Researcher: The target is an XRE family transcriptional regulator from Streptococcus, possibly one domain of it: ARAQAPPRLLGLITAQQVKDELGIKDKTLKRWEDNGLRRYQPPLEDTRKIFYRVSDILKFLGVENGKV

The starting design is a 77-residue minibinder: SAAPEFTEEGFRRFMRKPGPSEEEMRSMFSALLAVVRDPDASAEERDRAARRLIAVAVKAKRERENYPAFFREYMNQ

Predicted complex (target, then binder):
């Protein structure tokens, strides 16, 4: 049976997923945070995981459609 | 006129290749963005494509030779 995938439905990505799936190194992600990328704290999520909204990362990188 | 088709093999090849051309970057951006915007794609497919857009954007920014011109052109569409 297919497992639930709530984080994907919310457009969220963990810091670990950024590093493992996208090949972004720890220091790069720290640099993004130092330069304004905000972490996202999902409501009701009790976790030590660090999340970002995928849309926030894209906006930080200047890729968001229709806006700079 | 038509967005290029996204393929897993094409993405992997793009990410491994150093110094992709402006046209290669534009093609990959367009292919992934078309998936993100596709109303018939599943939420998982759109999310995966959005995550891949992050990887492509990072590569483009690191290799910056053509990134500003490509990005400005994209934003005007």

Where do they meet?

Modeller: The binder's third helix lies on a hydrophobic target patch that includes L22, I24, W32, I57, L58, L61 and V63. Binder R51 and E44 form salt bridges with target E21 and R8, respectively. All structures and binding outcomes here are computed, not measured.

Researcher: Trial 1 is D47N, in helix 3, where the aspartate grazes target G11 and V54. What happens?

Modeller: It ranks far higher and becomes the parent, the design to beat. The pose shifts: binder N47 and A50 pack against target L10, and binder R37 hydrogen-bonds to the target's K67 backbone. A neutral amide probably sits more easily than a charge beside that leucine.

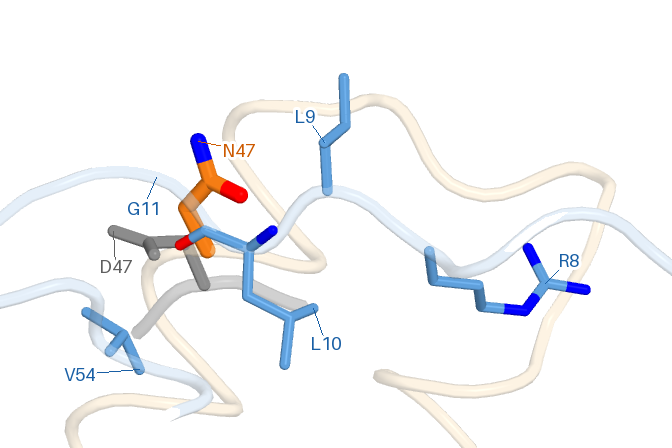
D47N near target L10, G11 and V54, with the old side chain gray, the new one orange and target residues blue. Only one of the repeated predictions is pictured each time, with dashes for its possible hydrogen bonds; the discussion ignores those that don't recur across predictions.

Researcher: Trial 2 is G19R/N47D/I54L/Y74F. G19 has no steady contact, N47 touches target L10, I54 rests on target L22, I57 and L58, and Y74 bonds backbone to backbone with target E64.

Modeller: It ranks lower. Binder L54 adds target I13 and V54, but D47 leaves target L10, and R19 and F74 make no lasting contact. Undoing the first substitution is a plausible cause, though it isn't isolated.

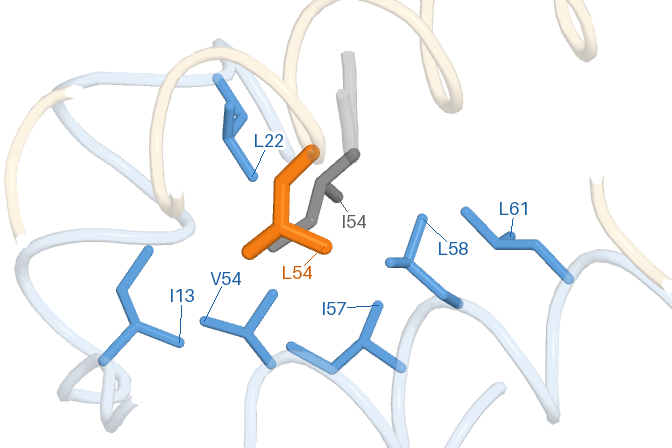
I54L among target I13, L22, V54, I57 and L58.

Researcher: Trial 3 is F29L/N47R/R51L/N76L. F29 touches target V63, N47 target L10, and N76 target G62. R51 contacts target L12, I13 and E21.

Modeller: This is a much poorer predicted binder. Binder R47 bonds to the target's L12 backbone, but L29 and L76 lose contact, and L51 cannot form the salt bridge. Any of these could contribute.

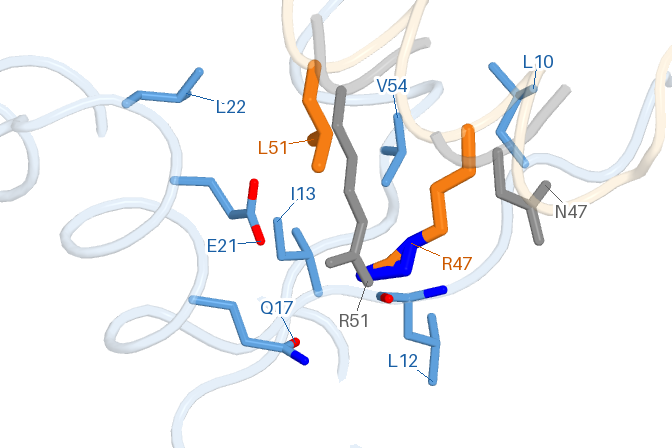
R51L and N47R near target L12, I13 and E21.

Researcher: Trial 4 is L33H/N47M/V58F/Y74A. L33 and Y74 contact target E64, N47 meets target L10, and V58 sits on target I24 and W32.

Modeller: It scores far below the parent. Binder F58 additionally reaches target L22 and L61, but the other substituted residues disengage. More packing at one spot apparently doesn't compensate.

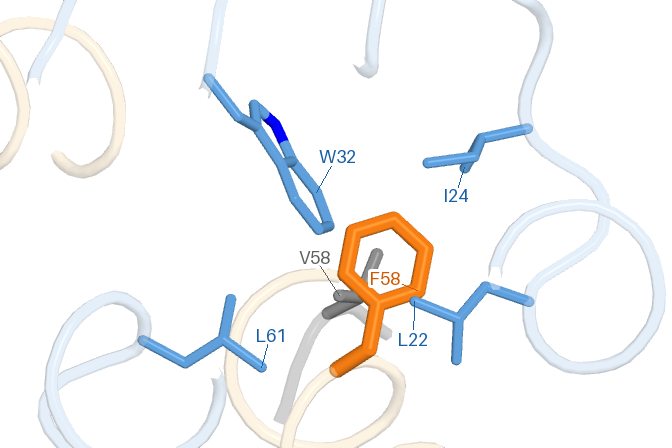
V58F beside target L22, I24, W32 and L61.

Researcher: Trial 5 is R37N, in helix 2. The arginine has a salt bridge with target E64 and its bond to target K67.

Modeller: It is predicted to be deleterious. Binder N37 finds no steady partner, and the pose shifts. In this parent, the long, charged side chain seems to tether the target's tail.

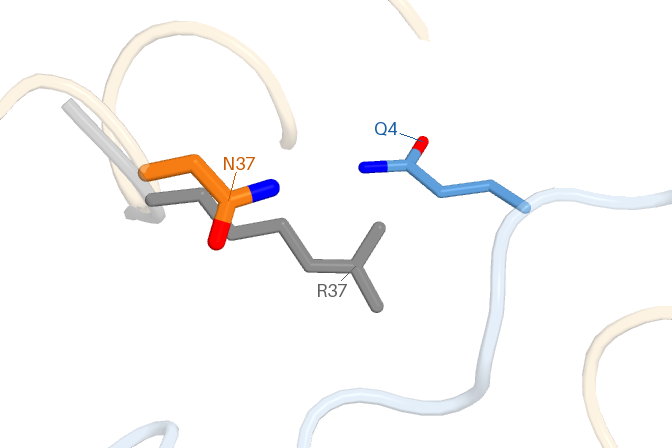
R37N near target Q4, with the old binder laid onto the new pose.

Researcher: Trial 6 is A57V, in helix 3. The alanine only brushes target L61 and V63.

Modeller: That is expected to reduce affinity sharply. Binder V57 packs on target L61, but the pose moves and binder R37, N47 and N76 lose contacts. The extra bulk may not fit this arrangement.

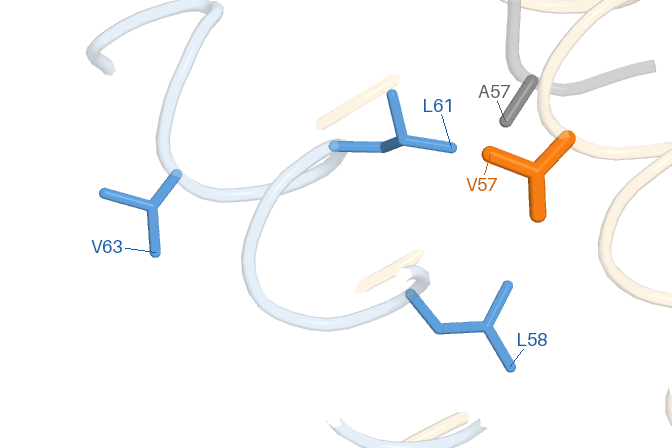
A57V beside target L58, L61 and V63.

Researcher: Trial 7 combines those two substitutions with others: F11Y/R37N/A57V/K61R. F11, in helix 1, has no steady contact, and K61 leans on target L61.

Modeller: It ranks lower, in a different pose. Binder V57 covers target L58 and L61, and R61 bonds to the target backbone at L61 and E64, while Y11 and N37 have no partners. The individual effects can't be separated.

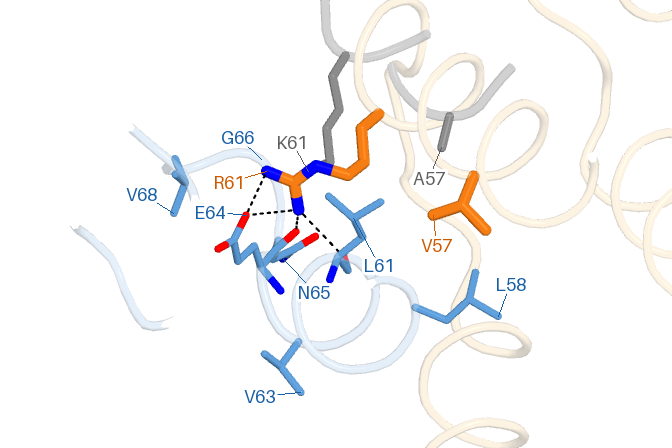
K61R and A57V near target L58, L61 and E64.

Researcher: Trial 8 is S30A, at a helix 2 position with no steady target contact.

Modeller: It scores far below the parent. The alanine has no contact either, yet the pose shifts and binder R37 and N76 lose bonds. Local contacts don't explain this.

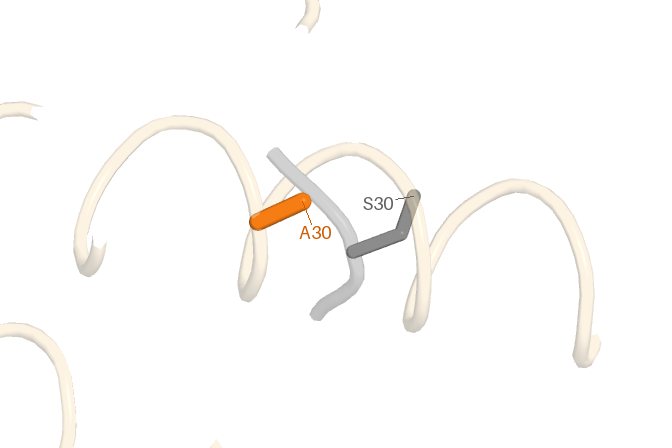
S30A, with no target residue close enough to draw.

Researcher: Trial 9 is M75Q, in helix 4. The methionine packs against target L61 and V63.

Modeller: It is predicted to be strongly deleterious. Binder Q75 makes no lasting contact, and neighbouring N76 lets go of target G62. A polar amide is probably a poor replacement on this hydrophobic surface.

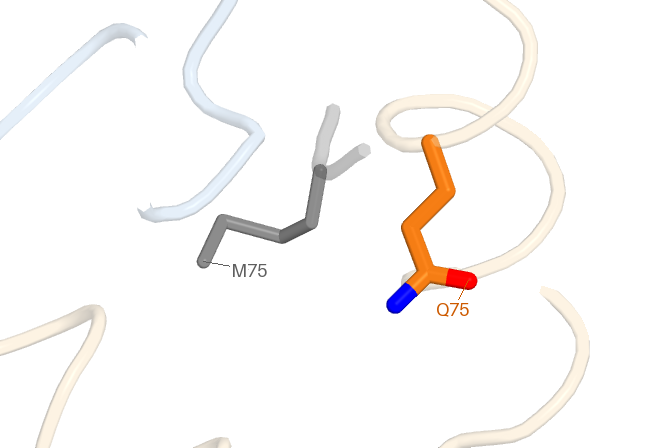
M75Q, with the old binder laid onto the new pose and no target residue close enough to draw.

Researcher: Trial 10 is A2P/S30A/N47D/A49L. Of these, only N47 has a steady contact, with target L10.

Modeller: It is a poorer predicted binder. Binder D47 keeps target L10 and bonds to the target's G11 backbone, while the others stay unengaged. S30A and the restored charge are both suspects, given earlier trials.

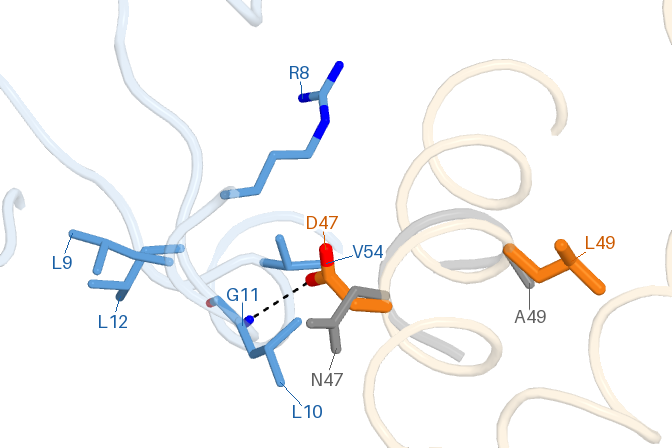
N47D and A49L near target L10, G11 and L12.

Researcher: Trial 11 is I54L alone, at the helix 3 position facing target L22, I57 and L58.

Modeller: It is predicted to be neutral, so the parent stays. The leucine adds target I13 and V54, while some contacts elsewhere disappear. The patch seems to accept either aliphatic shape.

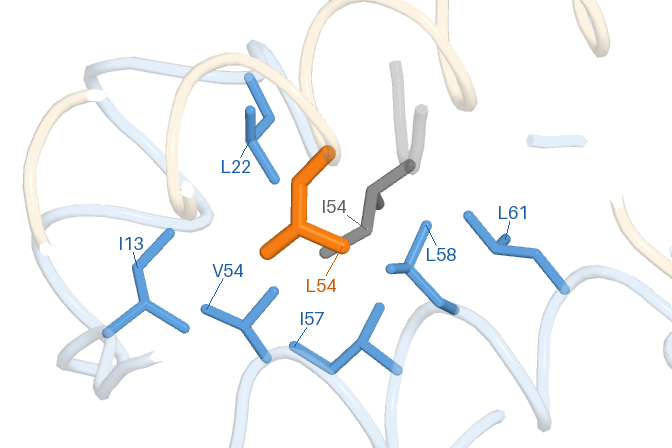
I54L facing target I13, L22, V54, I57 and L58.

Researcher: Trial 12 is R37N/A57V/K61R/Y67L. R37 holds target E64 and K67, A57 and K61 lie by target L61, and Y67, in a loop, has no steady contact.

Modeller: It ranks higher, and the whole set enters the new parent. In a shifted pose, binder N37 bonds to target R8, V57 packs on target L58 and L61, and L67 meets target G62. Binder R61 bonds to the target backbone at L61, E64 and G66. This differs from trial 7 only at positions 11 and 67, so Y67L, leaving F11 intact, or both may let substitutions that ranked lower alone work together.

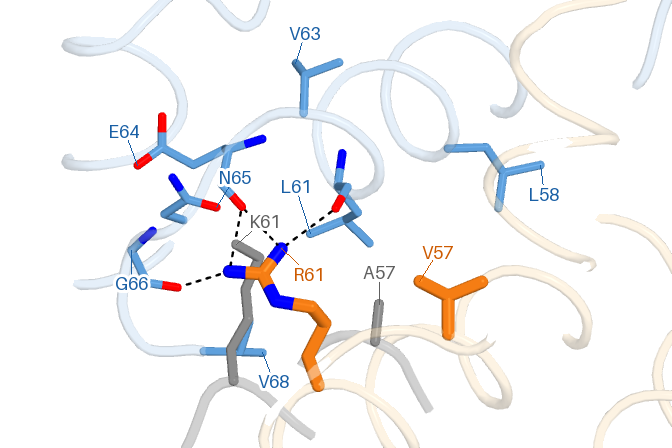
K61R and A57V near target L58, L61, E64 and G66.

Researcher: Trial 13 is R61K, replacing the arginine that makes those backbone bonds.

Modeller: It scores about level with the parent, which is kept. The lysine still bonds to target L61 and E64, though not G66. Either long, positive side chain appears sufficient.

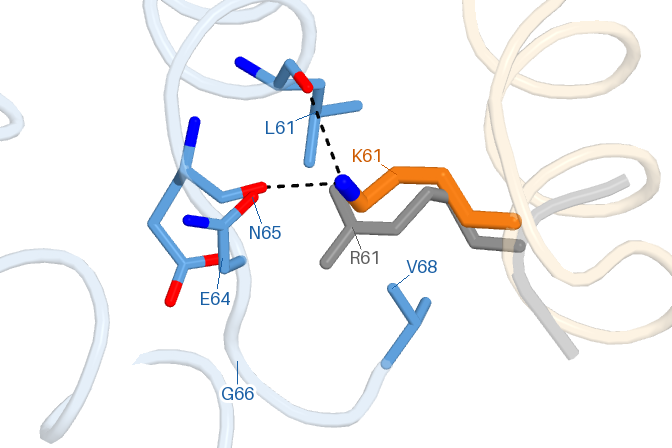
R61K beside target L61, E64, G66 and V68.

Researcher: Trial 14 is N37R. The asparagine now hydrogen-bonds to target R8.

Modeller: It ranks far lower. The arginine just skims target P7. Position 37 now faces the target's N-terminal stretch rather than E64, so a positive charge likely lacks a partner and may be repelled by target R8.

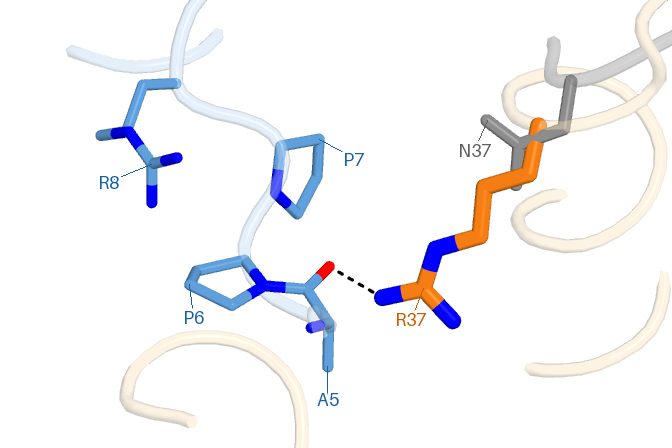
N37R near target P7 and R8.

Researcher: Trial 15 is R62A, in helix 3. The arginine bonds to the target backbone at G23 and V68, and packs on V68.

Modeller: It is expected to reduce affinity greatly. Alanine makes none of those contacts, and binder R61 loses its bonds to target E64 and G66. R62 probably helps hold the target's tail in place.

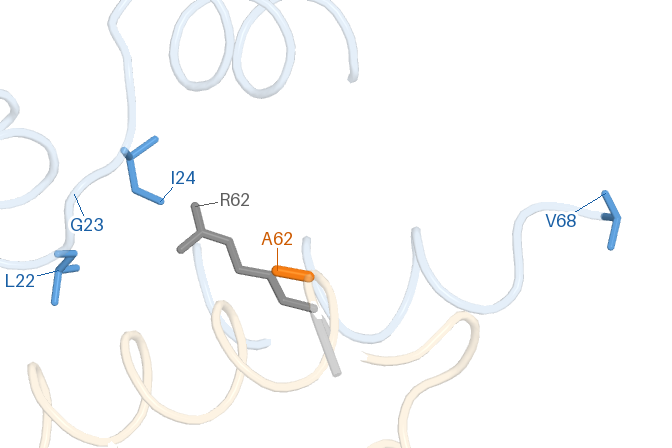
R62A near target G23 and V68.

Researcher: Trial 16 is V36Y, in helix 2, where the valine lightly touches target L10.

Modeller: It scores far below the parent. The tyrosine bonds to the target backbone at L10 and G11, but binder N47 loses target L12 and binder A50 loses target L10. The ring may crowd out helix 3.

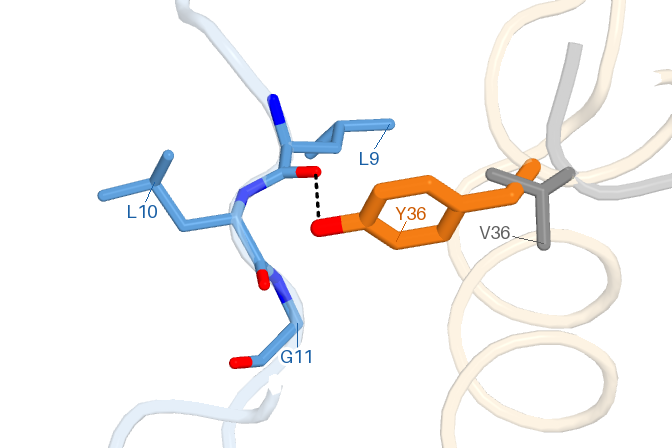
V36Y beside target L9, L10 and G11.

Researcher: Trial 17 is N37Q, again changing the residue bonded to target R8.

Modeller: It is predicted to be beneficial and is kept. Binder Q37 packs on target Q4 and A5 and bonds to the A5 backbone, while binder L33 and V36 gain contacts nearby. The extra methylene seems to provide reach without adding charge.

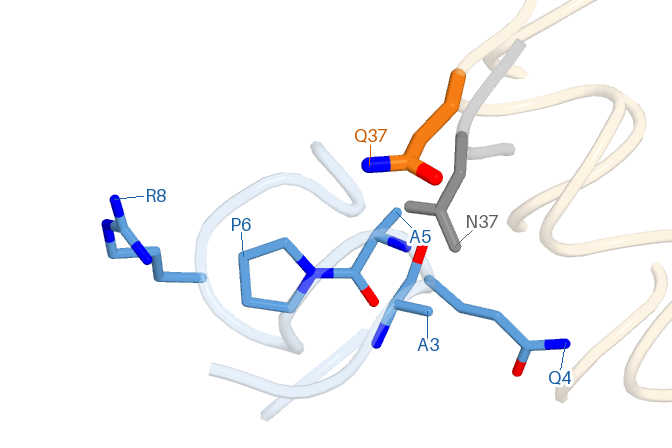
N37Q near target Q4, A5 and R8.

Researcher: Which design is best overall?

Modeller: That one, carrying R37Q/D47N/A57V/K61R/Y67L. It ranks far above the start, with a confidently modelled interface: SAAPEFTEEGFRRFMRKPGPSEEEMRSMFSALLAVVQDPDASAEERNRAARRLIAVVVKARRERENLPAFFREYMNQ

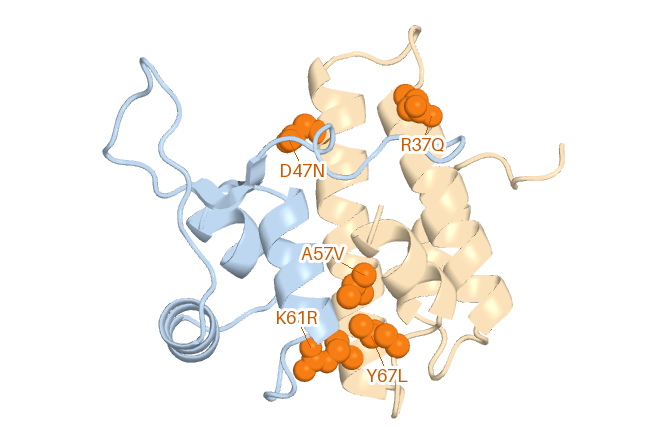
The final complex, with the target pale blue, the binder pale orange and side chains that differ from the start as orange spheres.

Researcher: What does this target want from a binder?

Modeller: The predictions favor a hydrophobic core: isoleucine or leucine at binder position 54 against target I13, L22, V54, I57 and L58, with methionine at 75. Binder V57, V58, F71 and Y74 complete the modelled packing, although V57 is favored only alongside other substitutions.

Around the core, they favor side chains that hydrogen-bond to the target's backbone: asparagine at binder position 47, glutamine at 37, arginine or lysine at 61, and arginine at 62. Binder R51 pairs with target E21, though its contribution is never isolated.

They disfavor aspartate at binder position 47, tyrosine at 36, glutamine at 75, alanine at 30 or 62, and arginine at 37 once that position faces the target's N-terminus. A new contact is best judged by what it displaces and by the pose it belongs to.